Biochemist: The target is an HPr family phosphocarrier protein from Eubacteriales: MVSKEFTINNELGLHMRPASLLSQMAAKYQSNITVKYNGKDFNCKSVMLLMTALIKKGSEIELVCDGPDEAEALEALSAFIDSGMGD

The starting antibody Fv, numbered sequentially along each chain, is: VH: EVQLVESGGGVVQPGRSLRLSCAASGFTFSDYIMHWVRQAPGKGPEWVAVILPDDSYKHSADSVKGRFTISRDNSFNTLYLQMNSLGPEDTAVYYCARTDPERSTKTVSIYFDFWGQGTLVTVSS VL: QSVLTQPPSVSGAPGQRVTISCTGSSSNIGGGNYVHWYQQLPGRAPKLLIFDNNNRPSGVPDRFSGSKSGTSASLAITGLQTEDEAYYYCQSYDVSTSAEVFGGGTKVTVL

Predicted structure:
């Protein structure tokens, strides 16, 4: 189990486009991938659940990867989040 | 009292279209994730489509993608399903169902805490 | 073919315990997704019975319980009663299809 914290800087937060791209990337890994926000855990592989989180600009999240490819998943997803997730 | 009342079902020929409605009452409709779920005779349920409270996301099962469109009107507390190019495999009872996004335990998930009575769609020559 | 596999039927006498299995895969139950259960009485719509693996909504008796392990889940009914005769369905989320998925259902018969 590995994890990293992020501040979401996207102007519209984790809106449909970044949420969709993030979930598609997460779905490529075997590990369980979780977004922790406001005391709740969201399956990062589900765009539906990510959209319900209402993660806005300035929100603090923790990305948790747990499984056989957890290090690779965390590295790739962290780079994507830091790049602005296509915004 | 929570109510979900489906309507618009009937018997139609293959290739035709049908529009289902679901009237909601007894809860704040605009706060809920809404779904269509269908159940063919003698089979388990099949999830058909979802729409988020603010219409920011909707998605349909692969079996109906491109043919069925979910929509909602929060001003009239109504959920819709537009069904085009109907075939015999679409014969089922169609339920509308809701999900409370705030009632999940620590890990958020989608489950259907209330279902309507259903409306029967039969696609037959 | 349903994505989640359930036995087609189980039976028990009144007062006995029955269990219903729900077998999935790494893309759904095995991917950390919760399992939910529904009861469907004859001629009625499904009704939520268990959510998030093992939680009962208000009004559901404590003789219904759920569990999850690996790629599978189980519903247990203890103290079986005649009104428990119904179809039972499991449900989860499947990442590979981006869809909510159900089992094919299990008929519980009370002898």
């Amino acid at each position: 189990m590995v994890s990293k914290e992020f501040t979401i800087n996207n102007e519209l937060g984790l809106h449909m486009r970044p949420a969709s791209l993030l979930s598609q990337m997460a779905a490529k890994y075997q590990s369980n991938i979780t977004v922790k926000y406001n005391g709740k855990d969201f399956n990062c592989k589900s765009v539906m659940l990510l959209m319900t989180a209402l993660i806005k600009k300035g929100s603090e999240i923790e990305l948790v990867c747990d499984g056989p490819d957890e290090a690779e998943a965390l590295e790739a997803l962290s780079a994507f989040i830091d790049s602005g997730m296509g915004d | 009292e929570v109510q979900l009342v489906e309507s618009g079902g009937g018997v139609v020929q293959p290739g035709r279209s049908l529009r289902l409605s679901c009237a909601a009452s007894g809860f704040t409709f605009s706060d809920y994730i809404m779904h269509w779920v269908r159940q063919a005779p003698g089979k388990g349920p099949e999830w058909v489509a979802v729409i988020l409270p603010d219409d920011s996301y909707k998605h349909s099962a692969d079996s109906v993608k491109g043919r069925f469109t979910i929509s909602r009107d929060n001003s009239f507390n109504t959920l819709y399903l537009q069904m085009n190019s109907l075939g015999p495999e679409d014969t089922a009872v169609y339920y509308c169902a809701r999900t409370d996004p705030e009632r999940s335990t620590k890990t958020v998930s989608i489950y259907f805490d209330f279902w309507g009575q259903g409306t029967l769609v039969t696609v037959s020559s | 073919q349903s994505v989640l596999t359930q036995p087609p039927s189980v039976s028990g006498a009144p007062g006995q315990r029955v269990t219903i299995s729900c077998t999935g895969s790494s893309s759904n139950i095995g991917g950390g997704n919760y399992v939910h259960w529904y009861q469907q009485l004859p001629g009625r719509a499904p009704k939520l019975l268990i959510f998030d693996n093992n939680n009962r909504p208000s009004g559901v008796p404590d003789r219904f319980s759920g569990s999850k392990s690996g790629t599978s889940a189980s519903l247990a009914i203890t103290g079986l009663q005649t009104e428990d005769e119904a179809y039972y369905y499991c449900q989860s989320y499947d990442v590979s299809t981006s869809a909510e998925v159900f089992g094919g259902g299990t008929k519980v018969t009370v002898l």

Structural biologist: Every structure and binding outcome here is computed, not measured.

Biochemist: The first trial pairs heavy-chain P101L with light-chain G31A. P101, in CDR-H3, makes no steady contact, and G31, in CDR-L1, grazes target N32 and N43. Is predicted binding preserved?

Structural biologist: Preserved and improved, so this becomes the reference. L101 rests against target T52, and A31's backbone hydrogen-bonds to target N43, though heavy-chain S104 loses its bond to target K40. Either new contact could explain the gain.

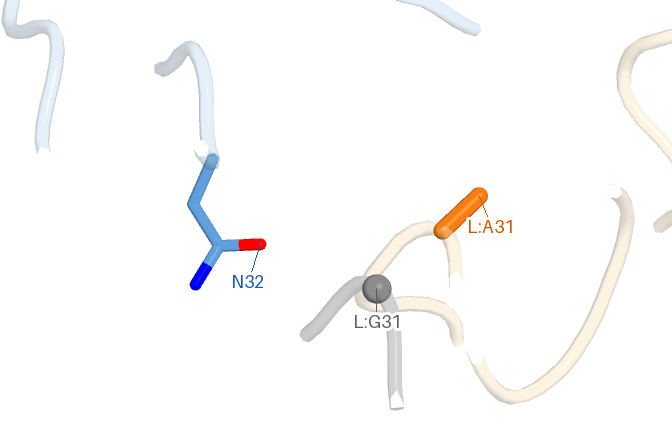
Light-chain G31A near target N32, with the old side chain gray, the new one orange and target residues blue. Dashes in these pictures mark polar contacts in a single prediction; the text goes by what most predictions agree on, which may be fewer bonds.

Biochemist: Heavy-chain L52 lies against target M51 and T52, heavy-chain S109 brushes target L49, and light-chain Y93 contacts target S46 and M48. Could L52K, S109G and Y93W tighten the modelled hold?

Structural biologist: No, it's far looser, and the complex can't be placed reliably. A charge on a nonpolar patch, a floppier loop or a bulkier ring might each be responsible.

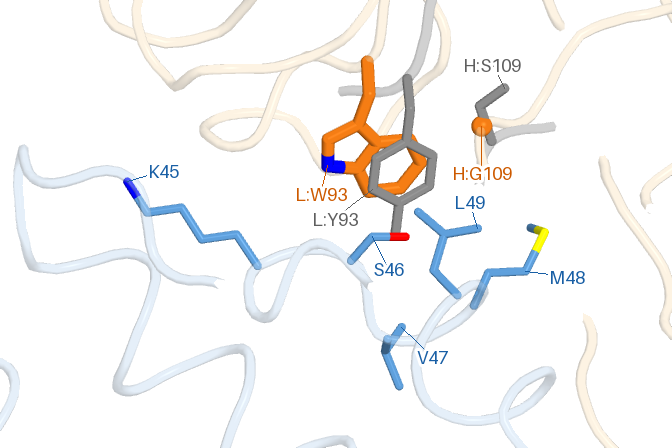
Light-chain Y93W and heavy-chain S109G beside target residues K45 through L49.

Biochemist: Would light-chain A31L and Y93F be a step backward? A31 has that backbone bond to target N43, and Y93 meets target S46 and M48.

Structural biologist: Yes, predicted binding worsens. L31 loses the bond and only skims target N32 and K45, while F93 keeps S46 but loses M48. Either loss may matter.

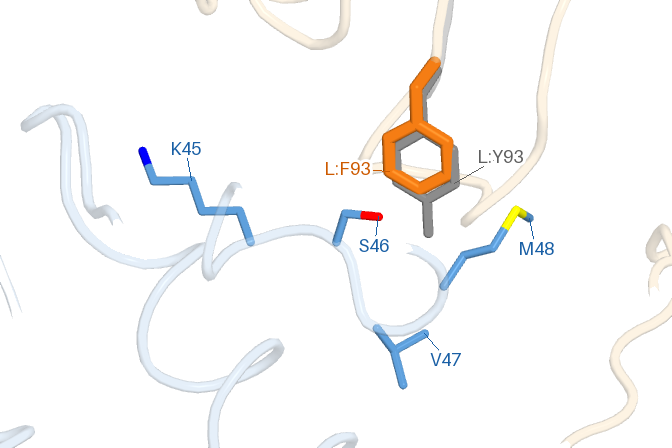
Light-chain Y93F with target K45, S46, V47 and M48.

Biochemist: Heavy-chain Y57, in CDR-H2, covers target M16, V47, M48 and M51. Light-chain A31 bonds to target N43, and light-chain E100 grazes target M48. Are Y57E, A31Y and E100I together enhancing, neutral or detrimental for predicted affinity?

Structural biologist: Detrimental. E57 reaches target H15 and M16's backbone but abandons V47 and M48. Y31 hydrogen-bonds to target K45, which light-chain V95 releases, and I100 meets M48. I suspect those gains can't replace an aromatic ring on a hydrophobic patch.

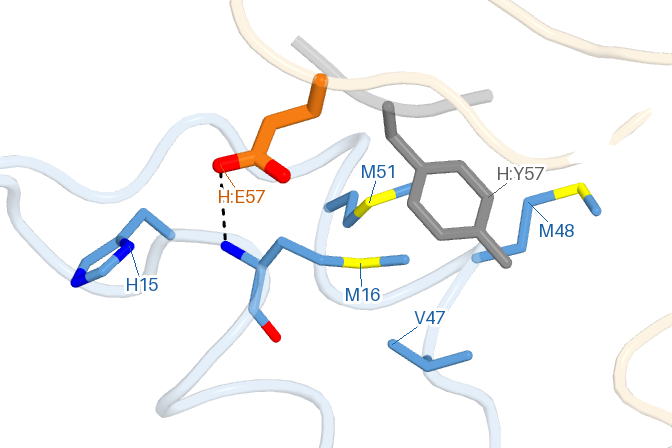
Heavy-chain Y57E with target H15, M16, V47, M48 and M51.

Biochemist: Heavy-chain L52 contacts target M51 and T52, heavy-chain I110 contacts target M48 and L49, and light-chain S98 skims target V47 and M48. Tell me if L52M, I110Y and S98A compromise binding.

Structural biologist: Yes, severely, in the prediction. Y110 adds hydrogen bonds to target T52 and M48's backbone, but M52 loses L52's close fit, and A98 stays marginal. Perhaps the larger ring keeps the neighbouring loop from seating properly.

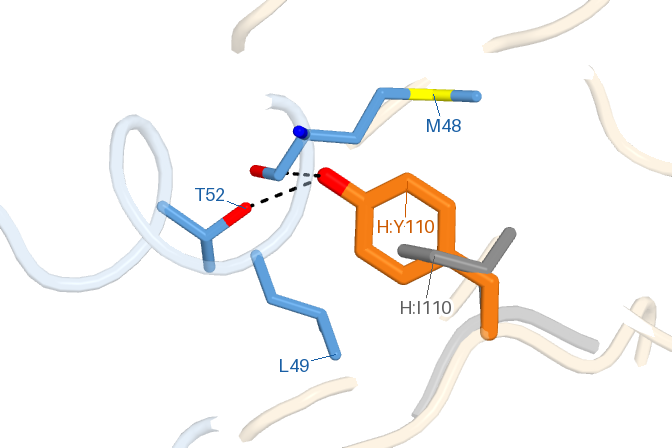
Heavy-chain I110Y with target M48, L49 and T52.

Biochemist: Heavy-chain K106 touches target G39 and D41, pairs backbones with D41, and sits near the like-charged target K36. Light-chain Y93 meets target S46 and M48, and light-chain S98 skims target V47 and M48. With K106S, Y93L and S98D, is computed binding up, down or flat?

Structural biologist: Up, and all three enter the reference. S106 keeps the backbone pairing without the repulsion, and L93 settles against target L49. D98 hydrogen-bonds to target S46 and the backbone of V47 and M48. Those two begin a helix, where exposed amide groups suit a carboxylate, though this trial can't apportion credit.

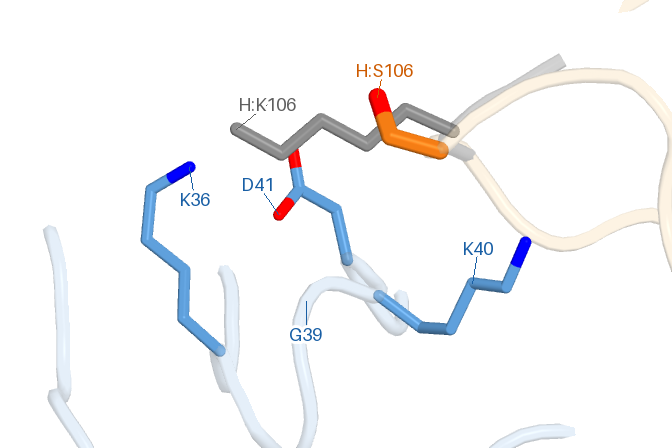
Heavy-chain K106S with target K36, G39, K40 and D41.

Biochemist: Light-chain N33 hydrogen-bonds to target N43. Is predicted binding preserved with N33Q?

Structural biologist: Yes, essentially, and the reference stays. The longer amide only brushes target N43 and L49, and light-chain V95 leaves target K45. That suggests the hydrogen bond contributes little.

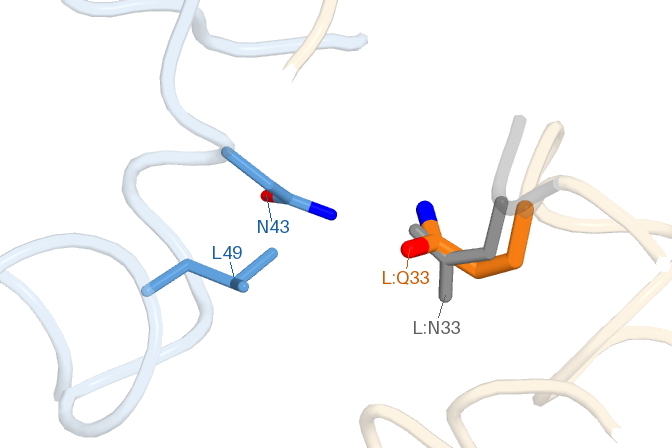
Light-chain N33Q with target N43 and L49.

Biochemist: Heavy-chain R103 has a backbone bond to target K40. Heavy-chain V108 lies against target K40 and F42 and pairs backbones with D41. Light-chain D98 bonds to the helix start. Could R103P, V108S and D98I give a tighter hold?

Structural biologist: No, the modelled hold is much looser. P103 and I98 merely touch target K40 and V47, respectively, while S108 loses its packing and backbone pairing. Heavy-chain T105's bond to K40 goes too. Two anchoring sites probably fail together.

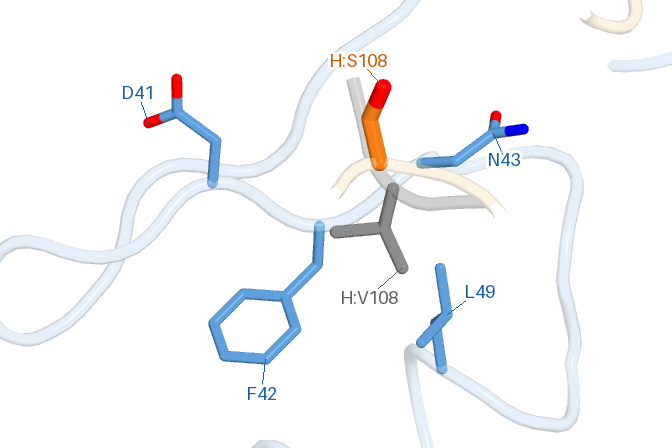
Heavy-chain V108S with target D41, F42, N43 and L49, the old binder overlaid on the new pose.

Biochemist: Heavy-chain D54 grazes target L54, heavy-chain S106 pairs with target D41's backbone, and light-chain L93 contacts target L49. Would D54N, S106R and L93R set the binder back?

Structural biologist: Yes, predicted binding worsens. N54 has no lasting contact. R106 forms a salt bridge with D41 but returns positive charge beside target K36. R93 keeps L49 and bonds to target S46, while light-chain D98 loses its bond to target M48. Repulsion or a disturbed D98 may outweigh the gains.

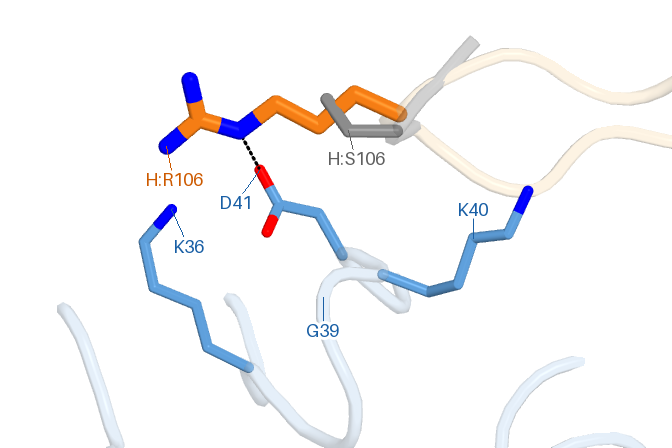
Heavy-chain S106R with target K36, G39, K40 and D41.

Biochemist: Classify the predicted effect of heavy-chain D54S alone: enhancing, neutral or detrimental? The aspartate, in CDR-H2, just grazes target L54.

Structural biologist: Enhancing, making this the new reference. S54 has no steady target contact, so the contacts don't explain it. Removing a charge near a leucine might help.

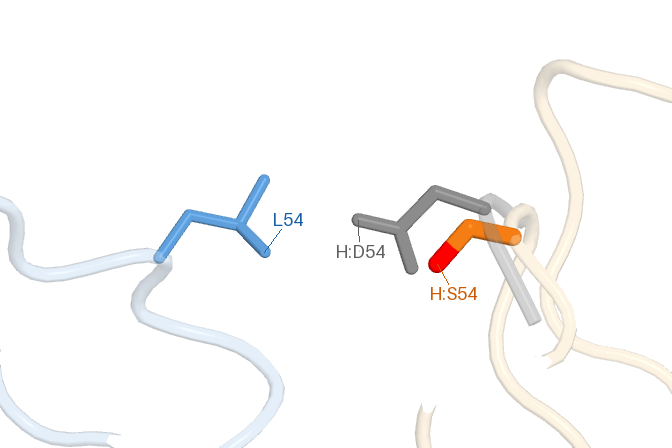
Heavy-chain D54S near target L54.

Biochemist: Heavy-chain Y57 covers target M16, V47, M48 and M51, while heavy-chain V108 engages target K40, D41 and F42. Tell me whether Y57D with V108L compromises binding.

Structural biologist: Yes, the predicted loss is large. D57 trades the hydrophobic patch for target H15 and M16's backbone. L108 contacts target F42 and T52, but both it and heavy-chain S106 lose their pairing with D41. New contacts around M48 apparently can't compensate.

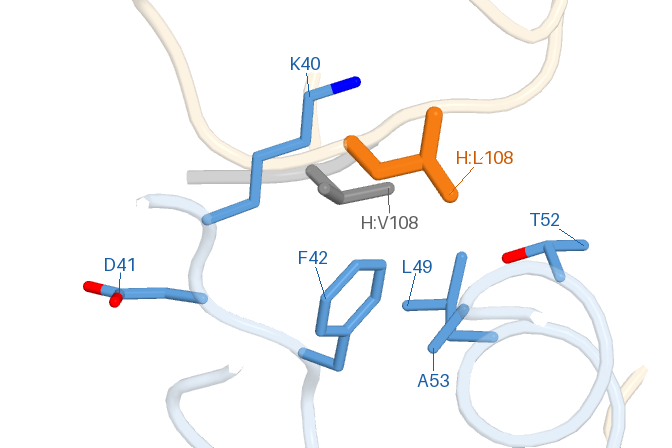
Heavy-chain V108L with target K40, D41, F42, L49, T52 and A53.

Biochemist: Heavy-chain T107 only brushes target D41. Does T107P send computed binding up, down or flat?

Structural biologist: Down. Proline sits closer against D41, but neighbouring S106 swaps its backbone pairing with D41 for another hydrogen bond. The rigid ring probably distorts this strand-like stretch of CDR-H3.

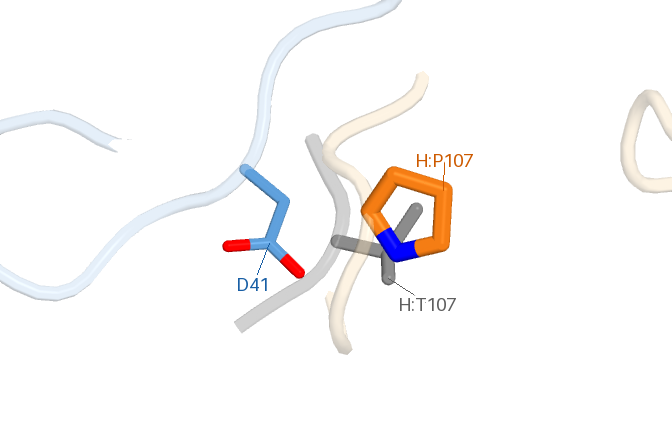
Heavy-chain T107P beside target D41.

Biochemist: Light-chain D98 bonds to target S46 and the backbone of V47 and M48. Is predicted binding preserved with D98S?

Structural biologist: No, it's greatly reduced. Serine makes no lasting contact, presumably being too short and lacking the charge to cap the helix. This lone substitution shows how much the reference depends on D98.

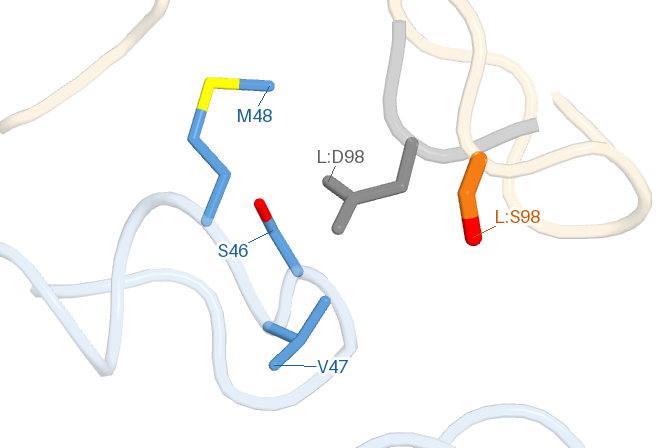
Light-chain D98S with target S46, V47 and M48.

Biochemist: Light-chain A31 now only skims target N32 and N43, and D98 caps that helix. Could A31G together with D98S tighten the hold?

Structural biologist: No, the predicted hold is again far looser. G31 grazes target N32 and K45, S98 is disengaged, and light-chain L93 leaves target L49. D98S alone causes a large loss, so this says little about glycine.

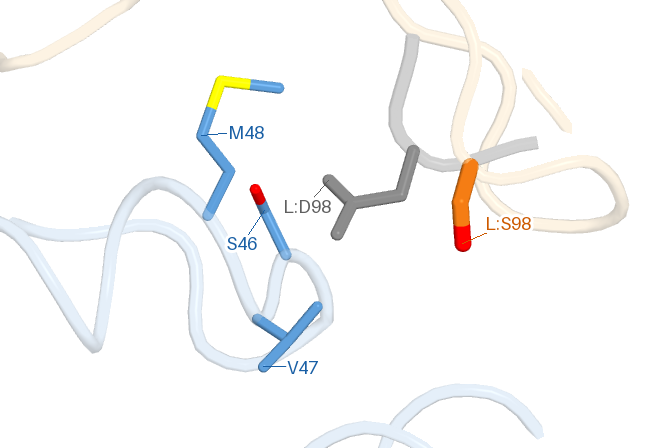
Light-chain D98S, here combined with A31G, beside target S46, V47 and M48.

Biochemist: Heavy-chain P53 has no steady contact, and light-chain E100 grazes target M48. Would P53R with E100L be a step backward?

Structural biologist: No, the prediction is more like standing still, so neither is kept. R53 skims target T52 and L54. L100 and several neighbours close around M48, but light-chain D98 loses its bond to target V47 and its close fit against S46. The effects may cancel.

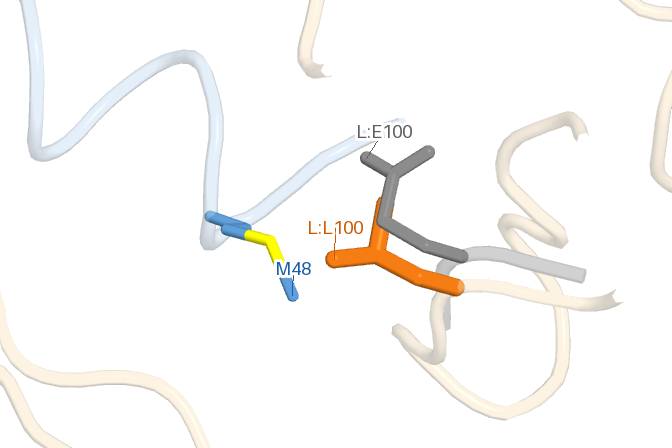
Light-chain E100L beside target M48.

Biochemist: Which design is best overall?

Structural biologist: The one carrying heavy-chain D54S, P101L and K106S with light-chain G31A, Y93L and S98D. It has a confidently modelled interface and is predicted to bind far better than the start: VH: EVQLVESGGGVVQPGRSLRLSCAASGFTFSDYIMHWVRQAPGKGPEWVAVILPSDSYKHSADSVKGRFTISRDNSFNTLYLQMNSLGPEDTAVYYCARTDLERSTSTVSIYFDFWGQGTLVTVSS VL: QSVLTQPPSVSGAPGQRVTISCTGSSSNIGAGNYVHWYQQLPGRAPKLLIFDNNNRPSGVPDRFSGSKSGTSASLAITGLQTEDEAYYYCQSLDVSTDAEVFGGGTKVTVL

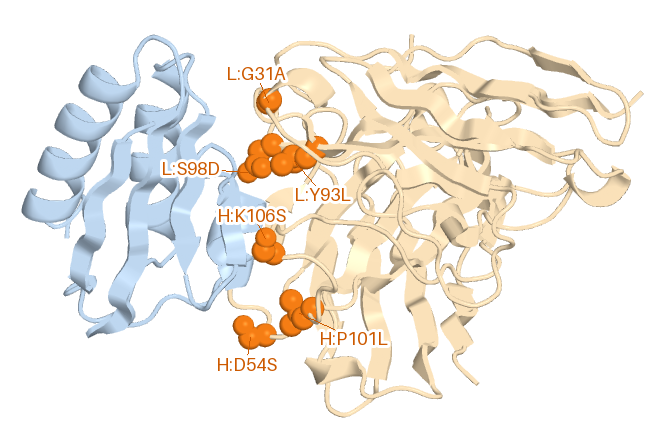
The final complex, with the target pale blue, the binder pale orange and side chains that differ from the start as orange spheres.

Biochemist: So what does this target want from a binder?

Structural biologist: Most clearly, the predictions favor aspartate at light-chain 98, capping the target helix at S46, V47 and M48. They also favor backbone pairing between target D41 and heavy-chain 106 and 108, with a small neutral residue at 106 and valine at 108 against target K40 and F42.

The target's hydrophobic face appears to suit heavy-chain Y57 over M16, V47, M48 and M51, heavy-chain L52 against M51 and T52, and heavy-chain I110 and light-chain L93 against L49. These preferences come from combined substitutions, so they are less certain. Serine is favored over aspartate at heavy-chain 54.

The predictions argue against serine at light-chain 98 and proline at heavy-chain 107, and more tentatively against acids at heavy-chain 57 and positive charge near target K36. Extra contacts don't seem to pay when they cost the helix cap or the backbone pairing.